# A nanobody against a PemK/MazF family toxin

A tryptophan on a surface loop is the most distinctive residue of this site, which also takes in a short strand and a helix rich in acidic side chains. The target is a bacterial PemK/MazF family toxin from a type II toxin-antitoxin system, and the binder is a nanobody. All structures and outcomes here are predictions from a structural model, plausible but untested by experiment.

Target sequence: MAVKANPQPGDVILVEFPFSDVEGSKQRPAVVVSASSYPDCENEVIVLMITSQIQRAVCETDCQLWDWREAGLTTPSAVRCRPATIRMERVKSILGRLSEPDWQAVRECLRRAFGI

Starting nanobody: QVKLEESGGGLVQAGRSLRLSCAASEHIASLYMMGWFRQAPGKERESVAVIVNTVGLISYADSVKGRFTISRDNAKKTLYLQMNSLKPEDTAVYYCAAQRRPWGYLSSWGQGTQVTVSS

Predicted complex (target, then binder):
């Protein structure tokens, strides 16, 4: 049973949803992009969802992960810049964290997506 | 698309060294990220060593840390992988990859070079 320390920016987590998604799974990997103190207010984190369907991750703000295995993922994966706010109780586990190069790339994708 | 061409693969005995080269069609400084991947038969392609060219950030797979070194020569538009203390489990096709921008769903890949490490 994971007694969660708050997931940190760059952590790859497993998020549980109340019903199946289009990939037929109630659990999806995601990367935490909110700051370390973000959960202090409402016990939430902001995440970007991770997909193994890399052929569908075709937007210019999508980010293919180079070091997916070291991030705790089992197959080639991409981060889709689709921010979502997730309640902490939906965080099932921490799978790993992005490599420094992949985290850098995700941060640049966020800047591009938000126009900053 | 950046054109990438690997060379330097071959058959070597365990414990020996090889140096792989990857020639790029354009200046490496204009590329955001480059790296080396490998794929053994029946396995997924995995990263081996990655460099973020803009800041010089380098990352290695745990299985190769301390044995492999990524480096570059900007004047020659070439990325290198120095592979020391080779083991049979390093046997794979090695690919050079590059990505011009941090975002995007596709990277440019070379055709690969075979490295075979005998016991």

Numbering is sequential along each chain and follows no antibody scheme. The tryptophan is the target's W66, initially surrounded by the binder's M33, F37, V50, A97 and Q99. Substitutions are always in the binder, and each round is compared with the reference, the best design up to that point.

## Round 1: P to R at position 102

The binder's P102, in CDR3, rests against A105 and E108 on the target helix. With arginine, the design ranks better and becomes the reference. The binder moves somewhat, and R102 adds contact with the target's C63 and C109, a hydrogen bond to the E60 backbone and a backbone-to-backbone bond with Q64. Its length and positive charge probably suit this acidic stretch between helix and strand, despite the target's R112 nearby.

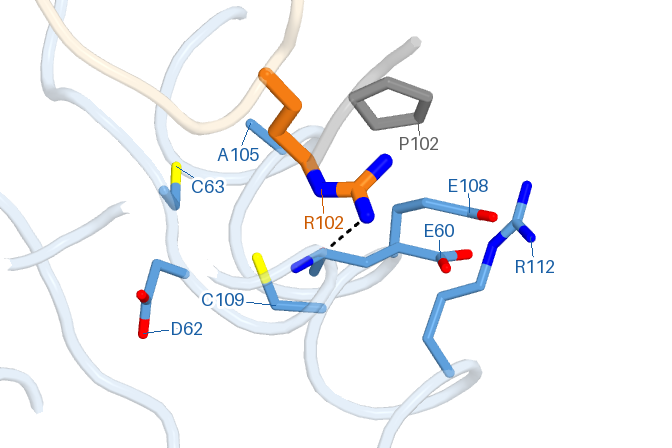
P to R at position 102, with the old side chain gray, the new one orange, and target residues including E60, C63, E108 and R112 blue. Here and below, any dashes link polar atoms that lie close in one sampled model; only those that persist from model to model count as bonds in the text.

## Round 2: G to S at position 35, V to P at position 52, G to D at position 104

The binder's G35 grazes the target's W66, V52 lies against P101, and G104 uses its backbone to bond with A57 and Q64. The variant ranks far worse and is dropped. The model cannot place it reliably, so there are no contacts to interpret and no single substitution to blame.

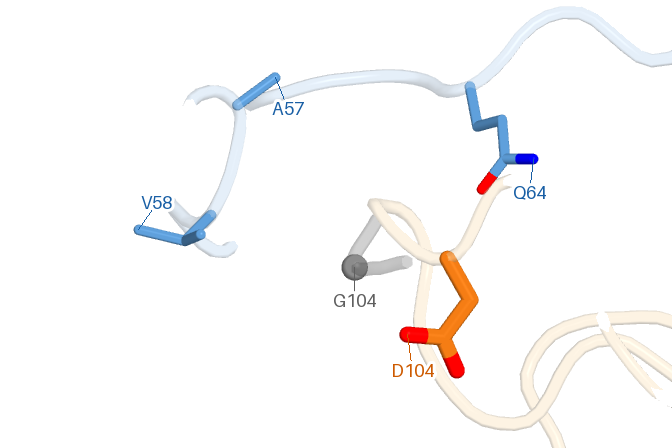
G to D at position 104, near the target's A57, V58 and Q64.

## Round 3: R to S at position 102

The binder's R102 stretches from the target helix to C63 and the E60 backbone. Serine is predicted to impair binding, so arginine stays. S102 hydrogen bonds to the target's E108 and R112 but seems too short to reach the strand and loop.

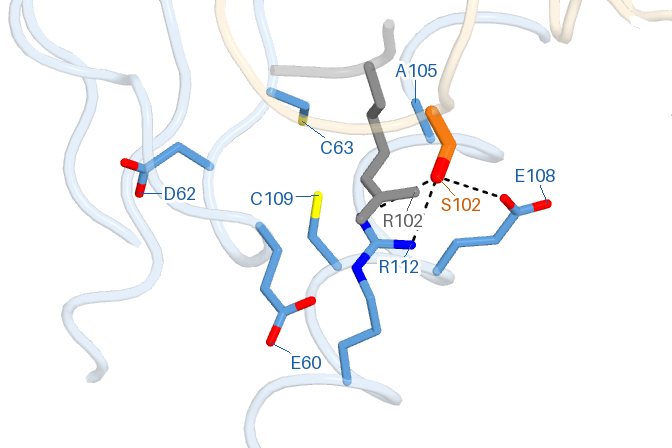
R to S at position 102, among the target's E60, C63, E108 and R112.

## Round 4: R to Q at position 102

Glutamine offers a fairly long, neutral polar chain in place of the arginine that links the target's E60 and helix. It ranks far worse, with no dependable binding arrangement, and is discarded. The lost charge may matter, but that does not explain why glutamine fares worse than serine.

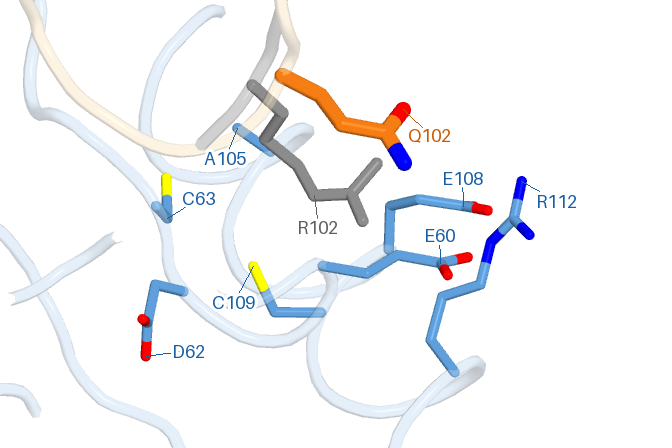
R to Q at position 102, with the variant overlaid on the earlier pose near the target's E60, C63 and E108.

## Round 5: L to H at position 57

In CDR2, the binder's L57 leans on the target's E100 and P101. Histidine is predicted to impair binding severely, and leucine is retained. No trustworthy complex emerges, so it is only a guess that a polar ring fits this surface less well than an aliphatic chain.

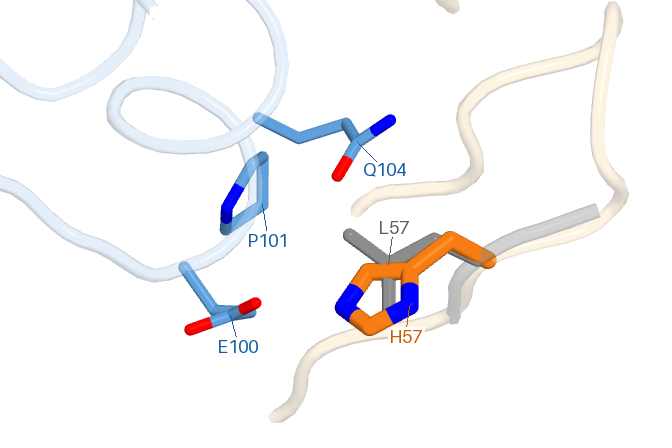
L to H at position 57, with the variant overlaid on the earlier pose beside the target's E100, P101 and Q104.

## Round 6: A to V at position 98

The binder's A98, at the base of CDR3, only brushes the target's W66. The ranking is essentially unchanged, and the reference keeps alanine. Valine's contact is just as faint, so its extra carbons appear to add nothing to the interface.

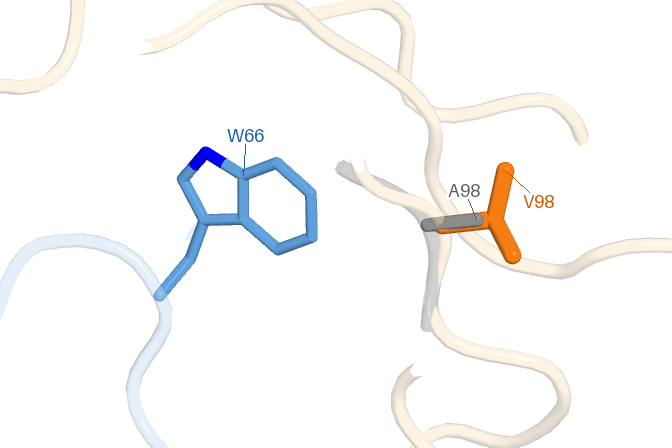
A to V at position 98, near the target's W66.

## Round 7: M to R at position 33

The binder's M33, in CDR1, lies against the target's W66. Arginine is predicted to improve binding and is carried forward. R33 keeps the tryptophan contact while adding a salt bridge to the target's D102 and a hydrogen bond to the Q64 backbone. The binder's Y32 and T54 also gain hydrogen bonds to E108. Arginine probably succeeds because its stem can cover the ring as methionine does, while its tip reaches polar partners.

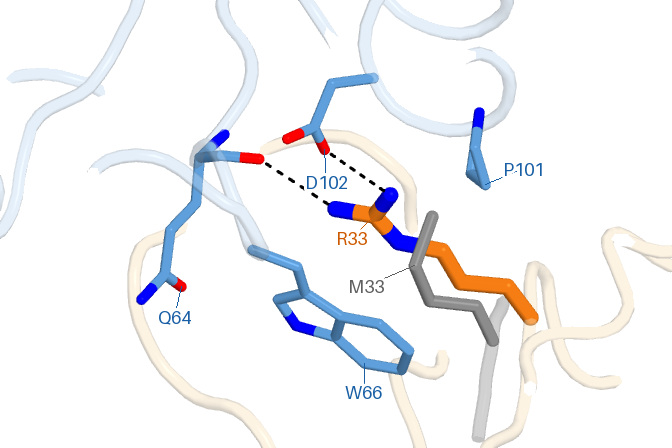
M to R at position 33, beside the target's Q64, W66 and D102.

## Round 8: S to F at position 107

The binder's S107, late in CDR3, hydrogen bonds to the target's W66. Phenylalanine ranks about level and is not adopted. Its ring lies against the target's Q64 and W66, but the hydrogen bond disappears, as does the bond from the binder's T54 to E108. The gains and losses may cancel.

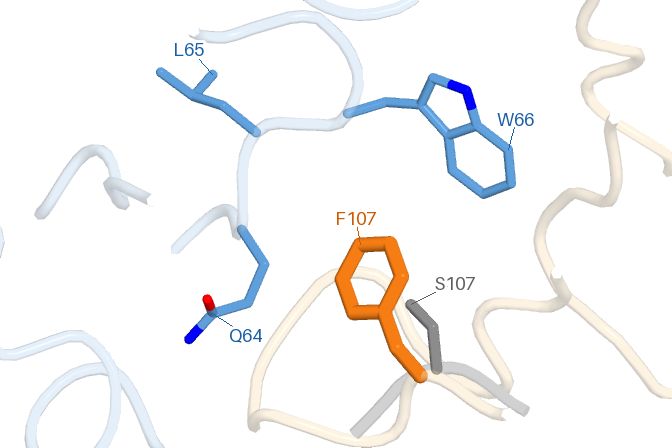
S to F at position 107, next to the target's Q64, L65 and W66.

## Round 9: V to I at position 52, L to I at position 57, A to S at position 98

The binder's V52 and L57 touch the target's P101 and E100, respectively, while A98 hardly reaches W66. Together these conservative substitutions rank far worse, and the reference stands. I52 now meets the target's A105 and I57 meets Q104, both further along the helix, and the binder's Y32 loses its hold on A105 and E108. S98 remains marginal. CDR2 may be sensitive to side-chain shape, though the effects cannot be separated.

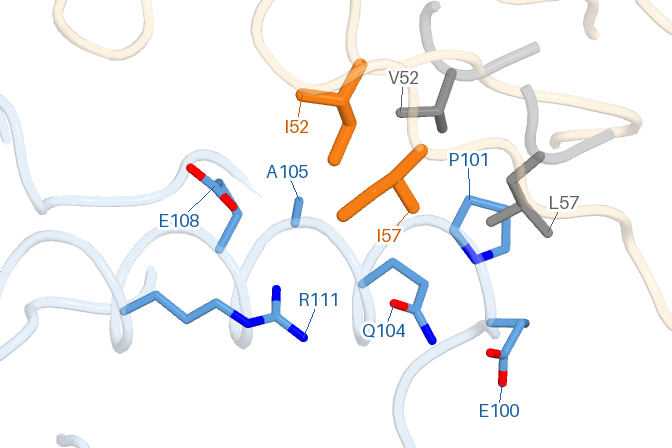
V to I at position 52 and L to I at position 57, along the target's E100, P101, Q104 and A105.

## Round 10: G to T at position 35, A to K at position 97, Q to L at position 99

The binder's A97 sits against the target's W66, G35 skims the same ring, and Q99 lightly touches Q64 and W66. A large loss of binding is predicted, and none of the three is kept. The nanobody docks differently, with T35 on the target's V58, L99 on E60 and K97 in a salt bridge with E60. The combination probably spoils the tryptophan's pocket, and the new salt bridge does not compensate.

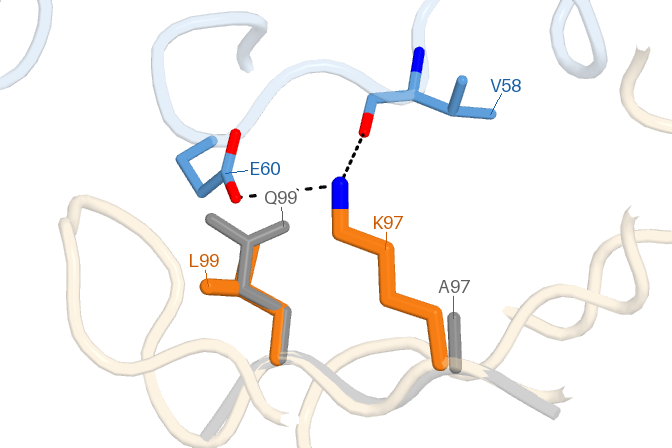
A to K at position 97 and Q to L at position 99, with the old binder overlaid on the new pose near the target's V58 and E60.

## Round 11: R to H at position 102

In the current reference, the binder's R102 bonds to the backbone of the target's E60 and D62, forms a salt bridge with E108, and touches C63, A105 and C109. Histidine ranks worse and is set aside. H102 contacts only E108 and C109. Shorter and mostly uncharged, it apparently cannot reproduce arginine's polar links.

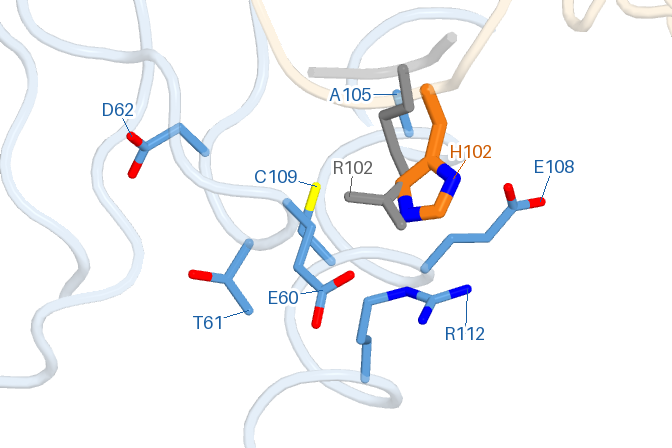
R to H at position 102, among the target's E60, D62, E108 and C109.

## Round 12: A to L at position 98

The binder's A98 is at the very edge of contact with the target's W66. Leucine is predicted to impair binding, so alanine remains. L98 is equally distant from the ring, and the contacts do not explain the loss. The base of CDR3 may have room for valine but not for a longer chain.

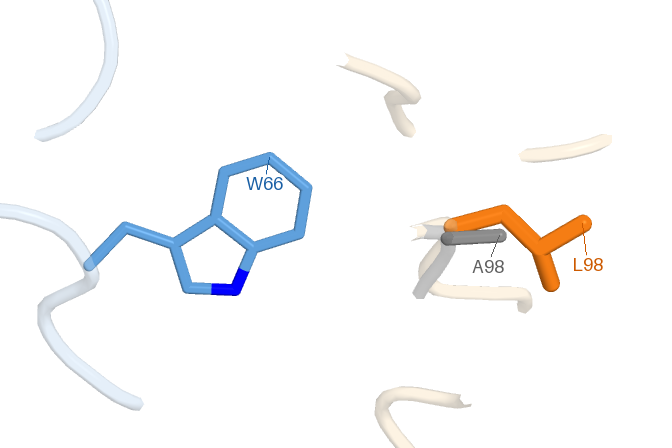
A to L at position 98, near the target's W66.

## Round 13: V to I at position 50, R to L at position 102, S to H at position 107

The binder's V50 touches the target's W66 and P101, R102 links E60 and D62 to the helix, and S107 bonds to W66. This variant ranks far worse and goes no further. I50 keeps valine's partners, and H107 still bonds to W66 while also touching Q64. L102 lies along the helix but makes none of arginine's polar bonds. That loss is a plausible cause given the other results at 102, although it is not isolated here.

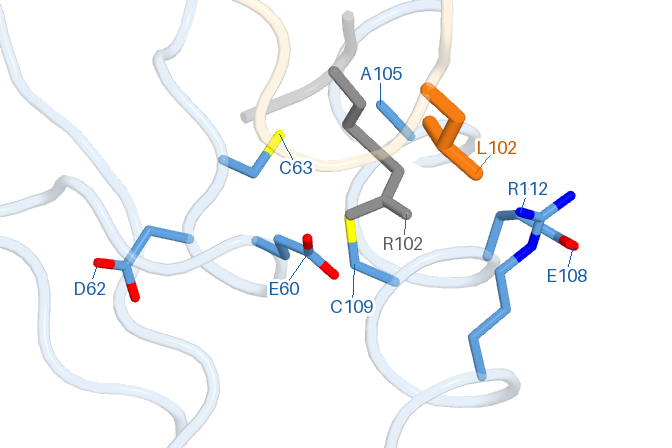
R to L at position 102, among the target's E60, D62, A105, E108 and C109.

## Round 14: V to A at position 52, R to S at position 102, Y to W at position 105

The binder's V52 meets the target's P101, R102 spans helix and strand, and Y105 touches I54. The set is predicted to impair binding and is left behind. In a somewhat displaced pose, the binder's W105 spreads over the target's A57, V58 and D62 to Q64, bonding to the backbone of A57 and C59. A52 still reaches P101, but S102 touches only E108. Even the broad tryptophan contact seems insufficient to offset the accompanying changes.

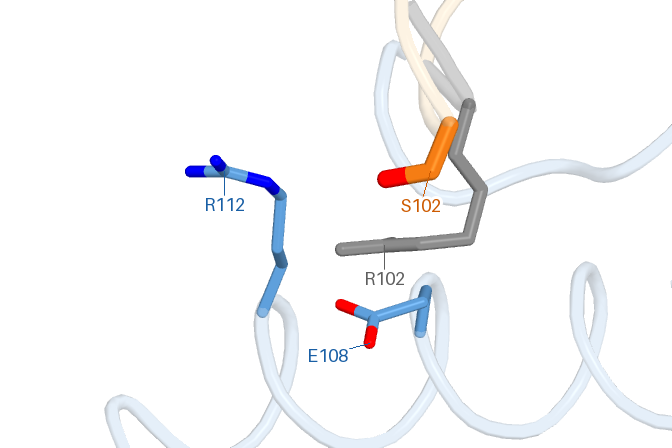
R to S at position 102, with the old binder overlaid on the new pose near the target's E108 and R112.

## Round 15: A to Y at position 97

The binder's small A97 lies directly against the target's W66. With tyrosine, the design ranks far worse, and alanine is kept. Y97 touches W66 and hydrogen bonds to the target's Q64, but the binder's T54, V55 and R102 lose contact with E108, Q104 and C63, respectively. The bulky ring probably keeps the rest of the interface from seating properly.

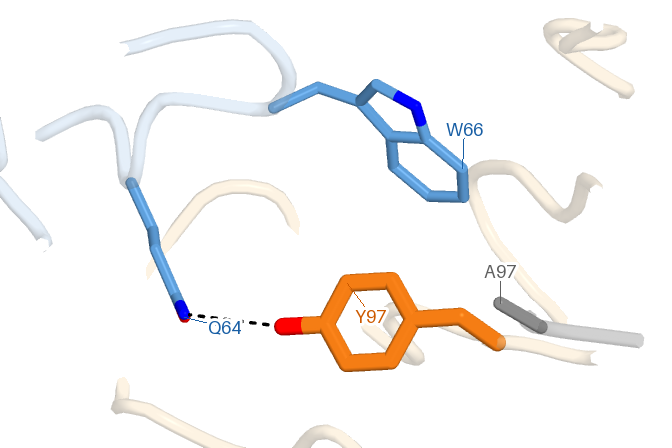
A to Y at position 97, beside the target's Q64 and W66.

## Round 16: I to L at position 28, T to S at position 54, S to T at position 107

The binder's I28 has no consistent partner on the target, T54 bonds to E108, and S107 bonds to W66. The combination is predicted to improve binding, and all three enter the reference. L28 stays out of the interface and S54 preserves its bond. T107 keeps the W66 bond, also nestles against the ring, and adds a bond to the target's Q64. The binder's R45 gains a backbone bond to the target's R69. Threonine's pairing of hydroxyl and methyl is an appealing explanation, but the credit belongs to the set.

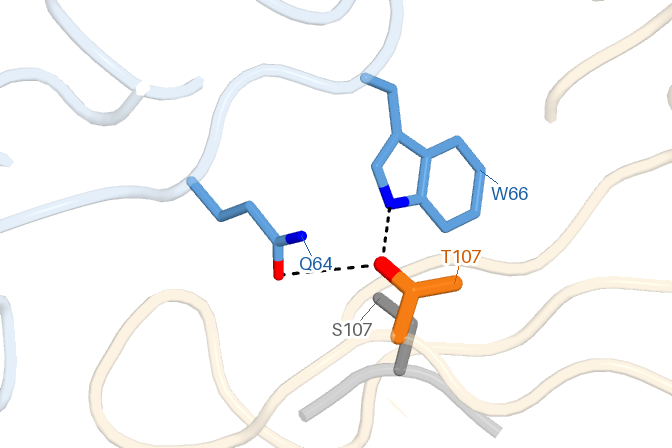
S to T at position 107, next to the target's Q64 and W66.

## Round 17: V to W at position 50

The binder's V50 lies between the target's W66 and P101. Tryptophan leaves predicted binding about the same, so valine stays. W50 adds contact with the target's D102 and a hydrogen bond to D67, but the binder repositions and its Y32 loses A105 and E108. The larger ring appears to trade one set of contacts for another.

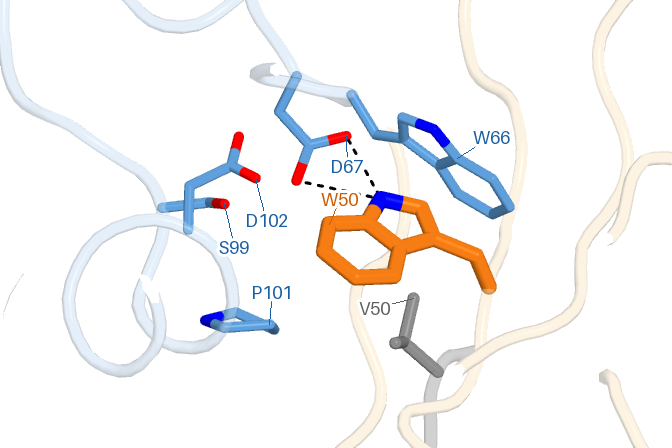
V to W at position 50, among the target's W66, D67, P101 and D102.

## Round 18: G to L at position 104

The binder's G104 forms a backbone-to-backbone hydrogen bond with the target's A57. Leucine ranks worse and is not carried forward. That bond disappears, L104 merely grazes the target's Q64, and the binder's T107 loses its bond to Q64. Glycine probably lets CDR3 bend close to the target loop in a way that a side chain hinders.

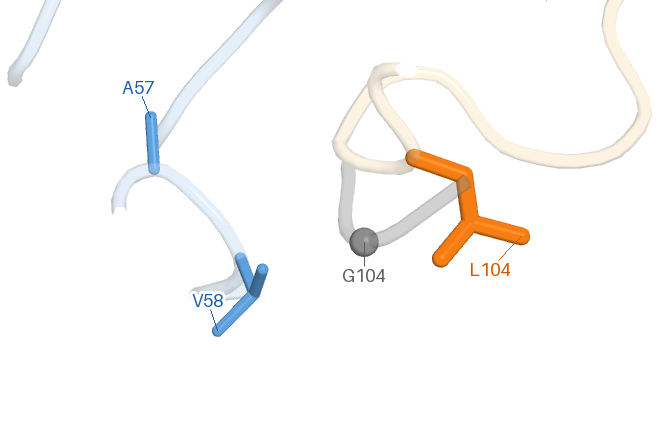
G to L at position 104, near the target's A57 and V58.

## Round 19: Y to G at position 32

The binder's Y32, in CDR1, covers the target's A105 and E108 and hydrogen bonds to E108. Removing its side chain is predicted to impair binding, so tyrosine remains. G32 has no lasting contact, and although the binder's R33 draws closer to the helix, S54 loses its bond to E108 and R102 its bond to E60. The tyrosine likely helps steady the neighboring loops on the target.

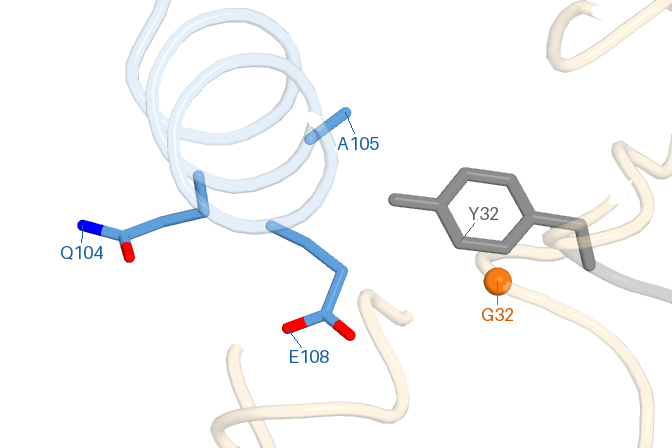
Y to G at position 32, beside the target's Q104, A105 and E108.

## The final design

The best design is the reference from round 16, which differs from the start by L28, R33, S54, R102 and T107. It ranks far better than the starting nanobody, and its predicted interface is moderately confident.

Final nanobody: QVKLEESGGGLVQAGRSLRLSCAASEHLASLYRMGWFRQAPGKERESVAVIVNSVGLISYADSVKGRFTISRDNAKKTLYLQMNSLKPEDTAVYYCAAQRRRWGYLTSWGQGTQVTVSS

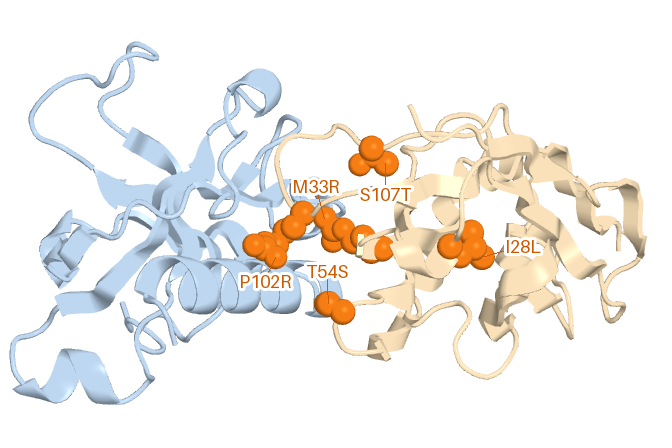
The whole final complex, with the target pale blue, the binder pale orange, and side chains that differ from the start as orange spheres.

## What this target wants from a binder

The predictions favor a binder that surrounds the target's W66 with R33, F37, V50, A97, Q99 and T107. Alanine is preferred at 97, and threonine's small hydroxyl-bearing chain appears to suit 107, though it is only tested alongside other substitutions.

The clearest gains come from long, positive side chains that reach both acidic residues and target backbone. The binder's R33 joins the target's D102 to Q64, and R102 joins the helix around E108 to E60. Proline, serine, glutamine and histidine all rank below arginine at 102.

Along the target helix, the model favors the binder's Y32 and a small hydroxyl at 54 facing E108, with aliphatic V52 and L57 near P101 and E100. Glycine is preferred at binder position 104, against the target's A57.

The predictions argue against bulk at binder positions 97 and 104, leucine at 98, histidine at 57 and loss of the tyrosine at 32. Larger aromatic residues at 50 or 107 add local contacts without a predicted gain, apparently because they cost contacts elsewhere.